Antibody Fv variants against cytochrome c-type biogenesis protein CcmE

The target is cytochrome c-type biogenesis protein CcmE from Pentapetalae: MVFYVTPTDAMEQNKANPRKTKFRLGGLVLEGSVVQPASSPEMEFVVTDLITDILVRYKGALPDLFREGHSVVVEGFVRPNVFFSATEVLAKHDEKYMPGEVAAAIEKNKKKLEEDKEEGSAALAVADEKK

The starting antibody Fv, numbered sequentially along each chain, is: VH: QVQLVQSGAEVKKPGASVKVSCKAFGYTFTRYIMHWVRQAPGQGLEWVGWILPRIGLTRYAQKFQGRVTMTRDTSISTAYMELSRLRSDDTAVYYCARASPIPAVAMGSWGQGTMVTVSS VL: DIQMTQSPSSVSASVGDRVTIACQASQYISDYLNWYQQRPGKAPQLLIYAASNLHSGVPSRFSGSGSGTDFTLTINSLQPEDFATYYCQQYTRGTSTFGGGTKLEIK

All structures and effects described here come from computation, and none has been measured in an experiment.

The first mutant combines heavy-chain Arg98Tyr in CDR-H3 with light-chain Gly94Arg in CDR-L3. Arg98 has no consistent contact with the target, while the backbone of Gly94 hydrogen-bonds to that of target Val34. The pair ranks far worse than the starting design. The antibody can no longer be placed reliably on the target, and this mutant alone cannot tell us which substitution is responsible.

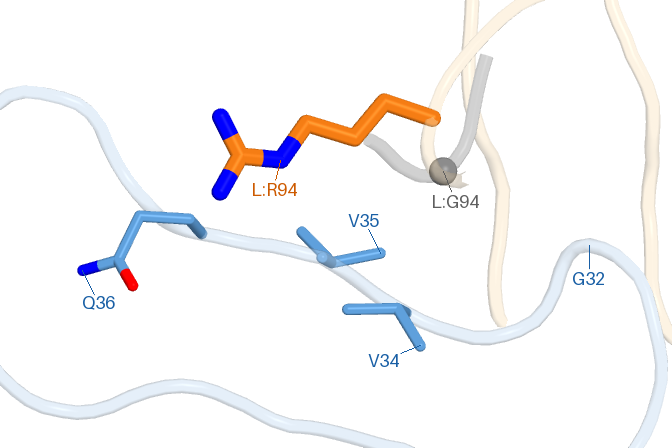
Light-chain Gly94Arg is shown near target Gly32, Val34, Val35 and Gln36, with the old residue in gray, the new one in orange and the target in blue. Each close-up shows one of several predicted models, with close polar atoms joined by dashes; only those that persist from model to model count as bonds in the text.

Light-chain Gly94Leu changes only that glycine, the partner of target Val34. It is computed to be strongly unfavorable, and no dependable binding geometry emerges. Both replacements of Gly94 add bulk, so a reasonable inference is that the close approach of the backbones needs glycine's small size or conformational freedom.

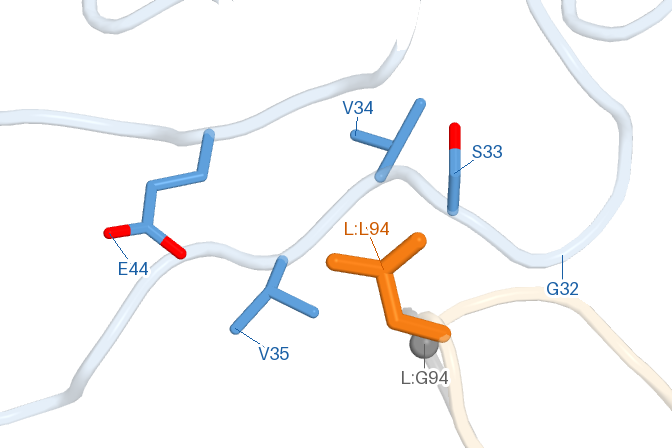
Light-chain Gly94Leu is laid onto the earlier pose beside target Ser33, Val34 and Val35.

Heavy-chain Arg31Trp replaces a CDR-H1 arginine that lies near another positive charge, target Lys112. The mutant is inferior to the start by the score. Its placement is uncertain, so contacts cannot explain the loss, but removing an apparent repulsion evidently does not guarantee a gain.

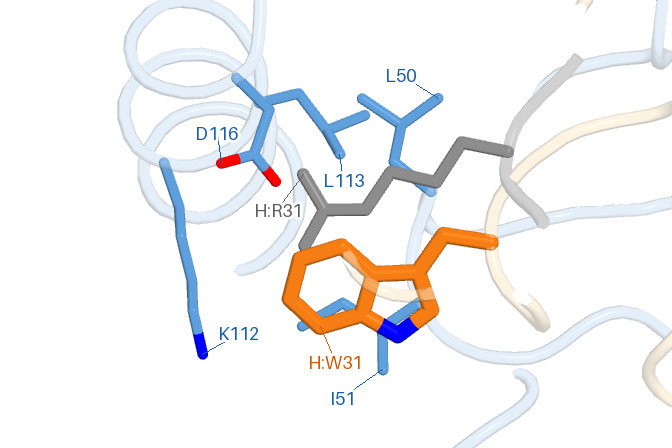
Heavy-chain Arg31Trp is shown with target Lys112, Leu113 and Asp116.

Heavy-chain Tyr27Phe removes the hydroxyl from a CDR-H1 residue that has no persistent target contact. This substitution is predicted to boost binding, and the mutant becomes the best design so far. Phe27 makes no persistent contact either. The benefit may be indirect, perhaps arising from how the ring supports its own loop.

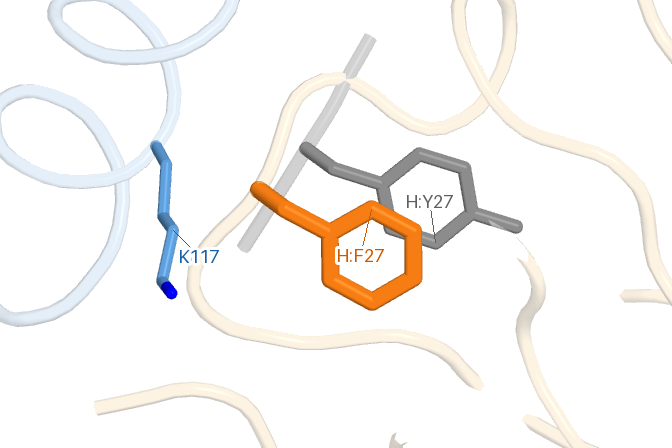
Heavy-chain Tyr27Phe is shown with target Lys117.

On that background, heavy-chain Phe27Asp/Arg54Lys changes the new phenylalanine and a CDR-H2 arginine. Arg54 lies against target Ile51, Thr52 and Asp53, hydrogen-bonding to the Ile51 backbone and forming a salt bridge with Asp53. The mutant ranks worse. In a shifted pose, Lys54 only grazes Ile51 and Thr52, and Asp27 sits near the like charge of target Asp116, although the heavy-chain Ile102 backbone gains a hydrogen bond to target Lys117. Either the repulsion or the loss of arginine's broad hydrogen-bonding group could account for the result.

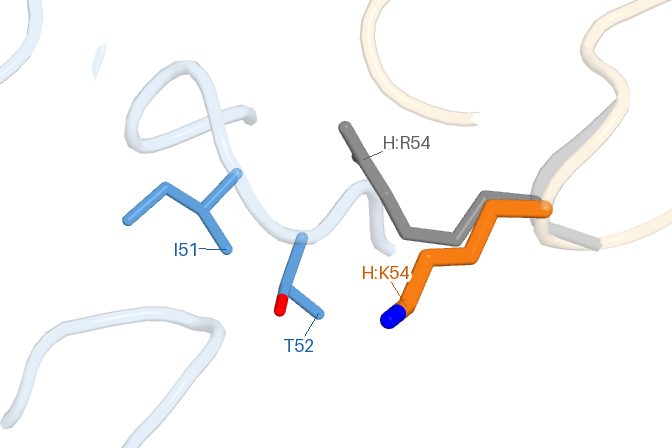
Heavy-chain Arg54Lys is shown with target Ile51 and Thr52, the old binder laid onto the new pose.

The next mutant pairs heavy-chain Ile55Lys in CDR-H2 with light-chain Arg93Trp in CDR-L3. Ile55 rests against target Asp53, and Arg93 only brushes target Val34, Val35 and Glu68. Together the substitutions are predicted to destabilize the complex severely. There is no trustworthy pose to interpret, and their effects cannot be separated.

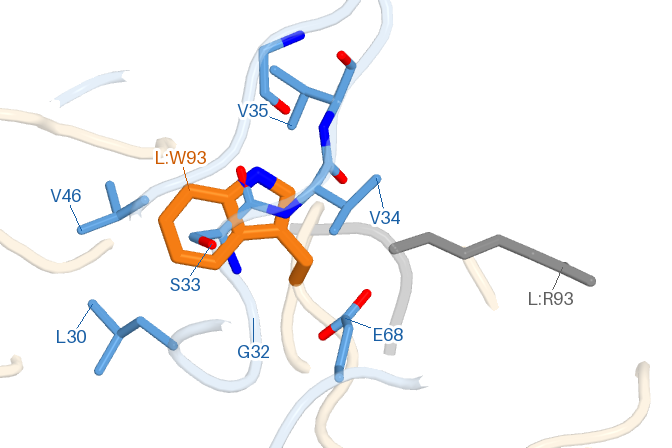
Light-chain Arg93Trp is laid onto the earlier pose near target Val34, Val35 and Glu68.

Heavy-chain Pro101Ile alters a CDR-H3 proline that sits against target Leu50. The mutant ranks far worse, with no reliable placement on the target. Isoleucine is also nonpolar, so its branched shape may be what fits poorly, though there are no contacts to confirm this.

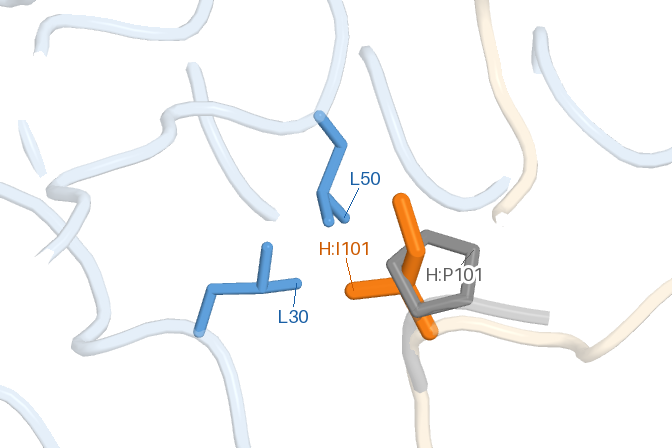
Heavy-chain Pro101Ile is laid onto the earlier pose beside target Leu30 and Leu50.

Further along CDR-H3 comes heavy-chain Ile102Ser/Pro103Ser. Ile102 contacts target Leu50 and Lys110, while Pro103 just reaches target Glu31. The pair is computed to be favorable and joins Phe27 in the best design so far. The pose shifts, with Ser103 hydrogen-bonding to Glu31 and Ser102 touching it lightly. Heavy-chain Ala104 also settles against Glu31, and light-chain Tyr91 meets target Gly32 and hydrogen-bonds to its backbone. Small polar side chains plausibly suit this acidic loop, but neither serine can be credited alone.

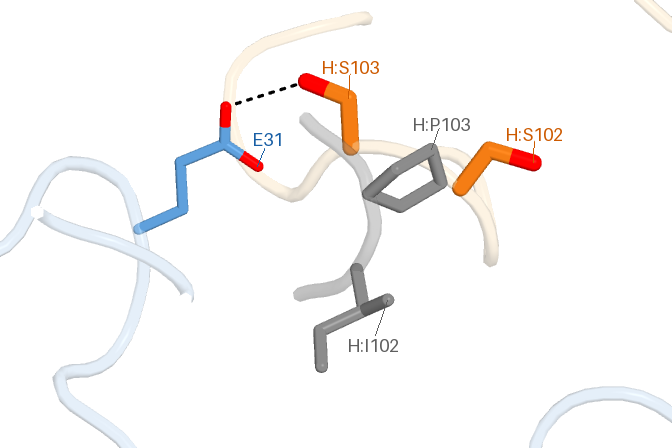
Heavy-chain Ile102Ser/Pro103Ser is shown with target Glu31, the old binder laid onto the new pose.

Heavy-chain Arg98Glu/Ser100Phe reverses one CDR-H3 charge and adds a ring nearby. Arg98 still has no regular target partner, and Ser100 grazes target Glu118. This combination is predicted to diminish binding. As the antibody shifts, Phe100 meets target Leu113, heavy-chain Ser102 meets target Leu50, and light-chain Tyr32 engages target Glu68. However, the hydrogen bonds from heavy-chain Ser103 to target Glu31 and from light-chain Tyr91 to target Gly32 disappear, as does heavy-chain Ala104's packing against Glu31. The new contacts seem not to repay these losses.

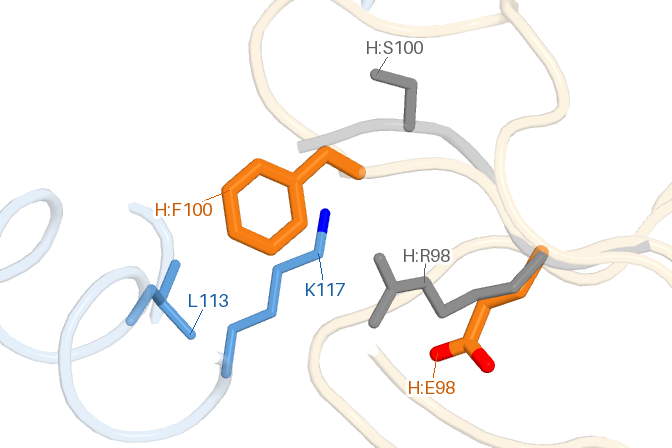
Heavy-chain Arg98Glu/Ser100Phe is shown with target Leu113 and Lys117, the old binder laid onto the new pose.

Heavy-chain Tyr32His exchanges the CDR-H1 ring that leans on target Leu113. The mutant ranks about the same, so tyrosine stays. His32 keeps the Leu113 contact and adds packing and a hydrogen bond with target Asp116, while light-chain His55 gains a hydrogen bond to target Glu118. Such bonds may do little more than replace those the same groups make with water.

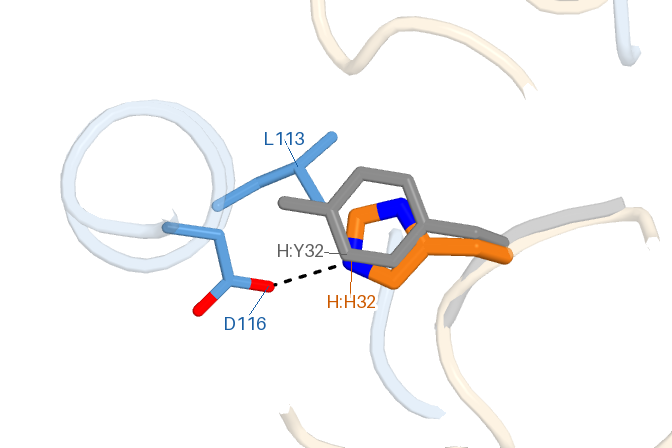
Heavy-chain Tyr32His is shown with target Leu113 and Asp116.

Heavy-chain Ala99Arg lengthens a CDR-H3 residue with no sustained target contact. Its computed effect is neutral, and it is not kept. Arg99 only skims target Leu30 and Leu113. Elsewhere in the heavy chain, Pro101 gains contact with target Leu113, Arg31 approaches the like charge of target Lys112, and Arg54 loses its salt bridge to target Asp53. Gains and losses may roughly cancel.

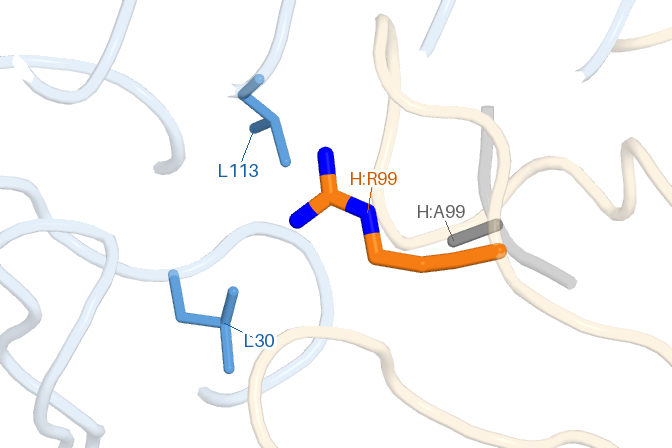
Heavy-chain Ala99Arg is shown with target Leu30 and Leu113.

Heavy-chain Leu52Arg puts a charge in CDR-H2, where leucine nestles against target Leu30, Val46 and Asp53. By the score, the mutant is inferior. In an altered pose, Arg52 retains Leu30 and forms a salt bridge with Asp53 but loses Val46. This largely nonpolar patch appears to favor leucine's fit over an added charge pair.

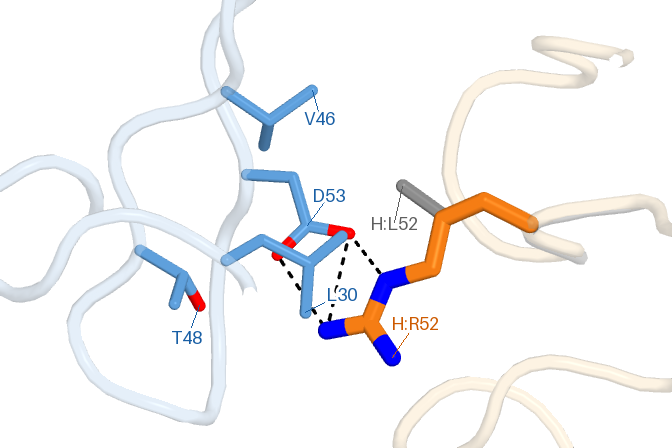
Heavy-chain Leu52Arg is shown with target Leu30, Val46, Thr48 and Asp53.

Heavy-chain Ser109Arg changes the end of CDR-H3, where serine has no lasting contact with the target. Predicted binding is essentially unchanged, and serine is retained. The pose moves, and Arg109 lies against target Gly120 and hydrogen-bonds to its backbone. The cost of ordering a long side chain against a loop may offset that contact.

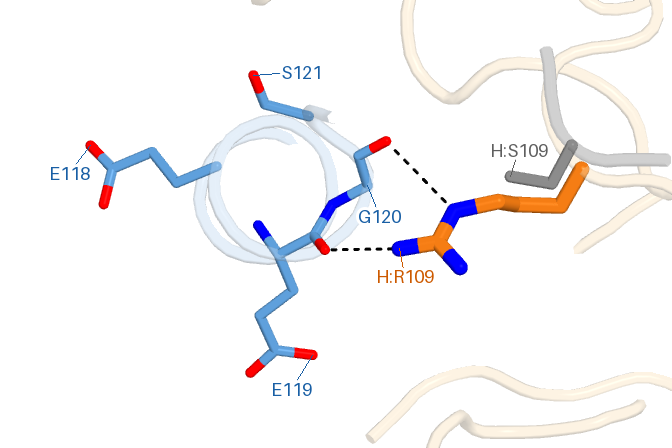
Heavy-chain Ser109Arg is shown with target Glu118, Glu119, Gly120 and Ser121.

Heavy-chain Pro101Arg returns to the CDR-H3 proline, which in the best design so far rests against target Glu118. The substitution is predicted to stabilize the complex and is carried forward. Arg101 lies along target Leu113, Glu114 and Glu118 and hydrogen-bonds to the backbones of Glu114 and Asp116, while its own backbone bonds to Glu118. A long, positive hydrogen-bond donor probably suits this acidic stretch at the end of a helix. Isoleucine offers no such side chain, although it was tested before the neighboring serines were present.

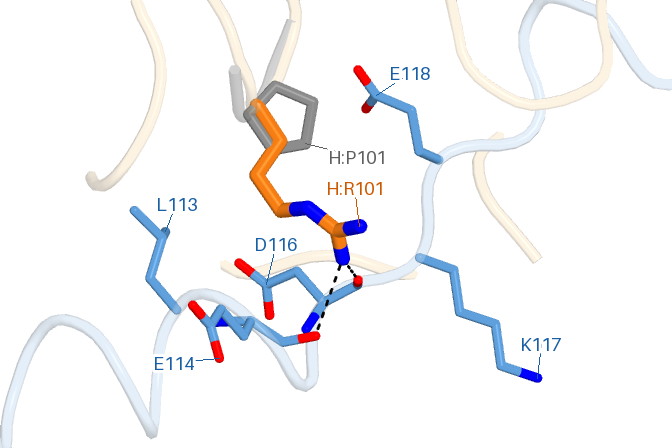
Heavy-chain Pro101Arg is shown with target Leu113, Glu114, Asp116 and Glu118.

Heavy-chain Arg101Glu/Ser102Asn replaces that arginine, with its contacts between target Leu113 and Glu118, and a serine that lightly touches target Glu31 and Glu118. The mutant is far inferior by the score. The antibody shifts, Glu101 forms a salt bridge with target Lys117, and Asn102 only brushes Glu31. Heavy-chain Arg31 loses a salt bridge to target Asp116, and heavy-chain Tyr32 loses its packing and hydrogen bond there. Charge reversal is a likely cause, but the pair does not isolate it.

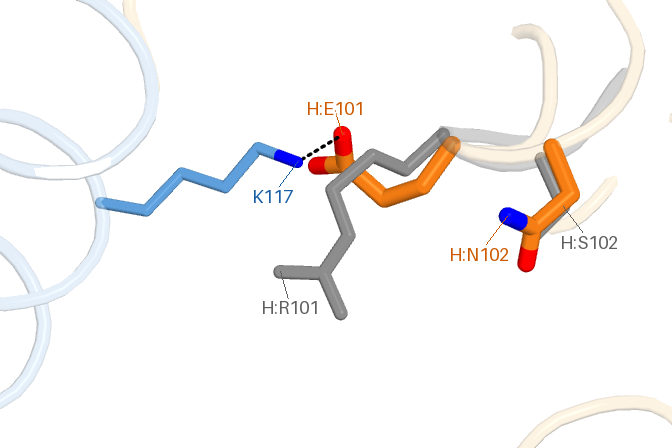
Heavy-chain Arg101Glu/Ser102Asn is shown with target Lys117, the old binder laid onto the new pose.

Heavy-chain Arg101Glu alone changes the residue engaging target Leu113, Glu114, Asp116 and Glu118 while leaving heavy-chain Ser102 in place. It is predicted to diminish binding greatly. In the shifted pose, Glu101 merely rests against target Lys117, heavy-chain Tyr32 lets go of Asp116, and light-chain Ser56 leaves Glu118. This substitution is therefore enough for a large loss, probably because glutamate is repelled by the acidic stretch and cannot donate arginine's hydrogen bonds.

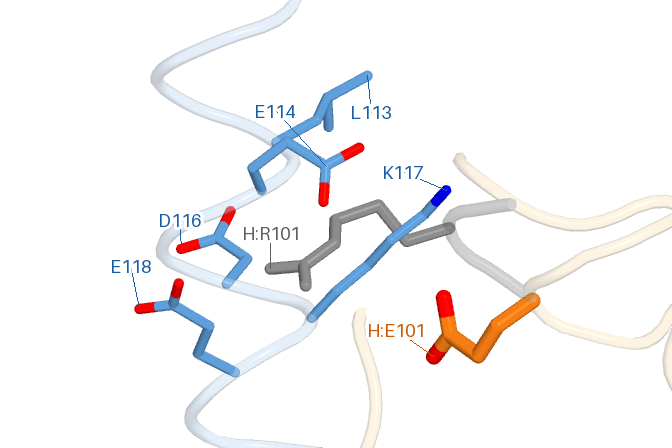
Heavy-chain Arg101Glu is shown with target Glu114, Asp116, Lys117 and Glu118.

Heavy-chain Leu57Glu changes a CDR-H2 leucine that lies against Leu55 on a target strand. The substitution is computed to be highly unfavorable and yields no well-defined pose. A plausible reason is that a carboxylate is costly to strip of water and makes a poor partner for a leucine.

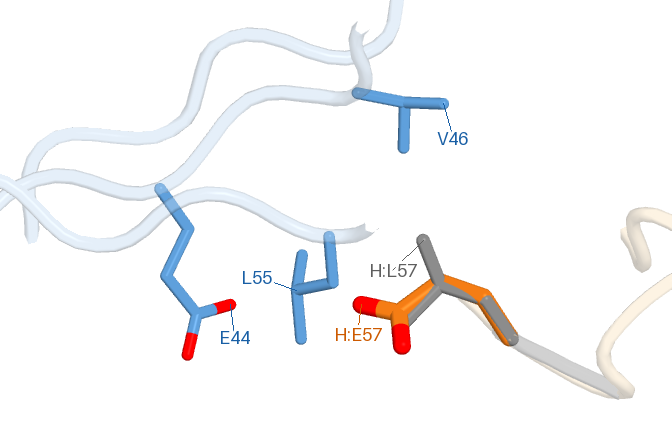
Heavy-chain Leu57Glu is laid onto the earlier pose near target Glu44, Val46 and Leu55.

The best design overall carries heavy-chain Tyr27Phe/Pro101Arg/Ile102Ser/Pro103Ser with an unchanged light chain. It ranks far better than the start, and its interface is predicted with moderate confidence. Its sequence is: VH: QVQLVQSGAEVKKPGASVKVSCKAFGFTFTRYIMHWVRQAPGQGLEWVGWILPRIGLTRYAQKFQGRVTMTRDTSISTAYMELSRLRSDDTAVYYCARASRSSAVAMGSWGQGTMVTVSS VL: DIQMTQSPSSVSASVGDRVTIACQASQYISDYLNWYQQRPGKAPQLLIYAASNLHSGVPSRFSGSGSGTDFTLTINSLQPEDFATYYCQQYTRGTSTFGGGTKLEIK

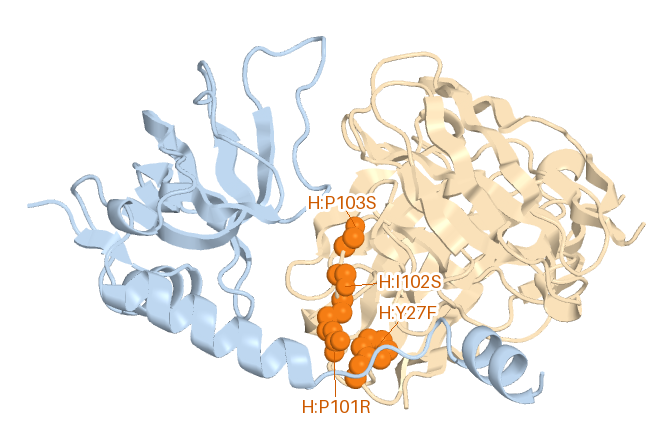
The final complex is shown with the target in pale blue, the binder in pale orange and the side chains that differ from the start as orange spheres.

The predictions favor a binder that meets this target's acidic loops with positive charges and hydrogen-bond donors. The clearest case is arginine at heavy-chain 101, facing the target stretch from Leu113 to Glu118. In the final model, heavy-chain Arg31 and Tyr32 support it at target Asp116, and heavy-chain Arg98 and Ser100 at target Glu118. Near target Glu31 and Gly32, the preference is for serines together at heavy-chain 102 and 103, alongside heavy-chain Ala104 and Val105 and light-chain Tyr91. Light-chain CDR-L2 and framework residues also contact the target between Glu118 and Lys131, but no substitution tests them.

In heavy-chain CDR-H2, the predictions favor leucines at 52 and 57 against target Leu30, Val46 and Leu55. Heavy-chain Arg54 and Ile55 beside target Asp53 also seem worth keeping, though each is changed only in a pair. Phenylalanine is preferred at heavy-chain 27 despite having no consistent contact, as is glycine at light-chain 94, at least in the starting design. The changes to avoid are an acidic residue at heavy-chain 101, charges on the nonpolar patch, tryptophan at heavy-chain 31 and bulk at light-chain 94. An added salt bridge or hydrogen bond does not by itself improve predicted binding, particularly when existing contacts are lost in making it.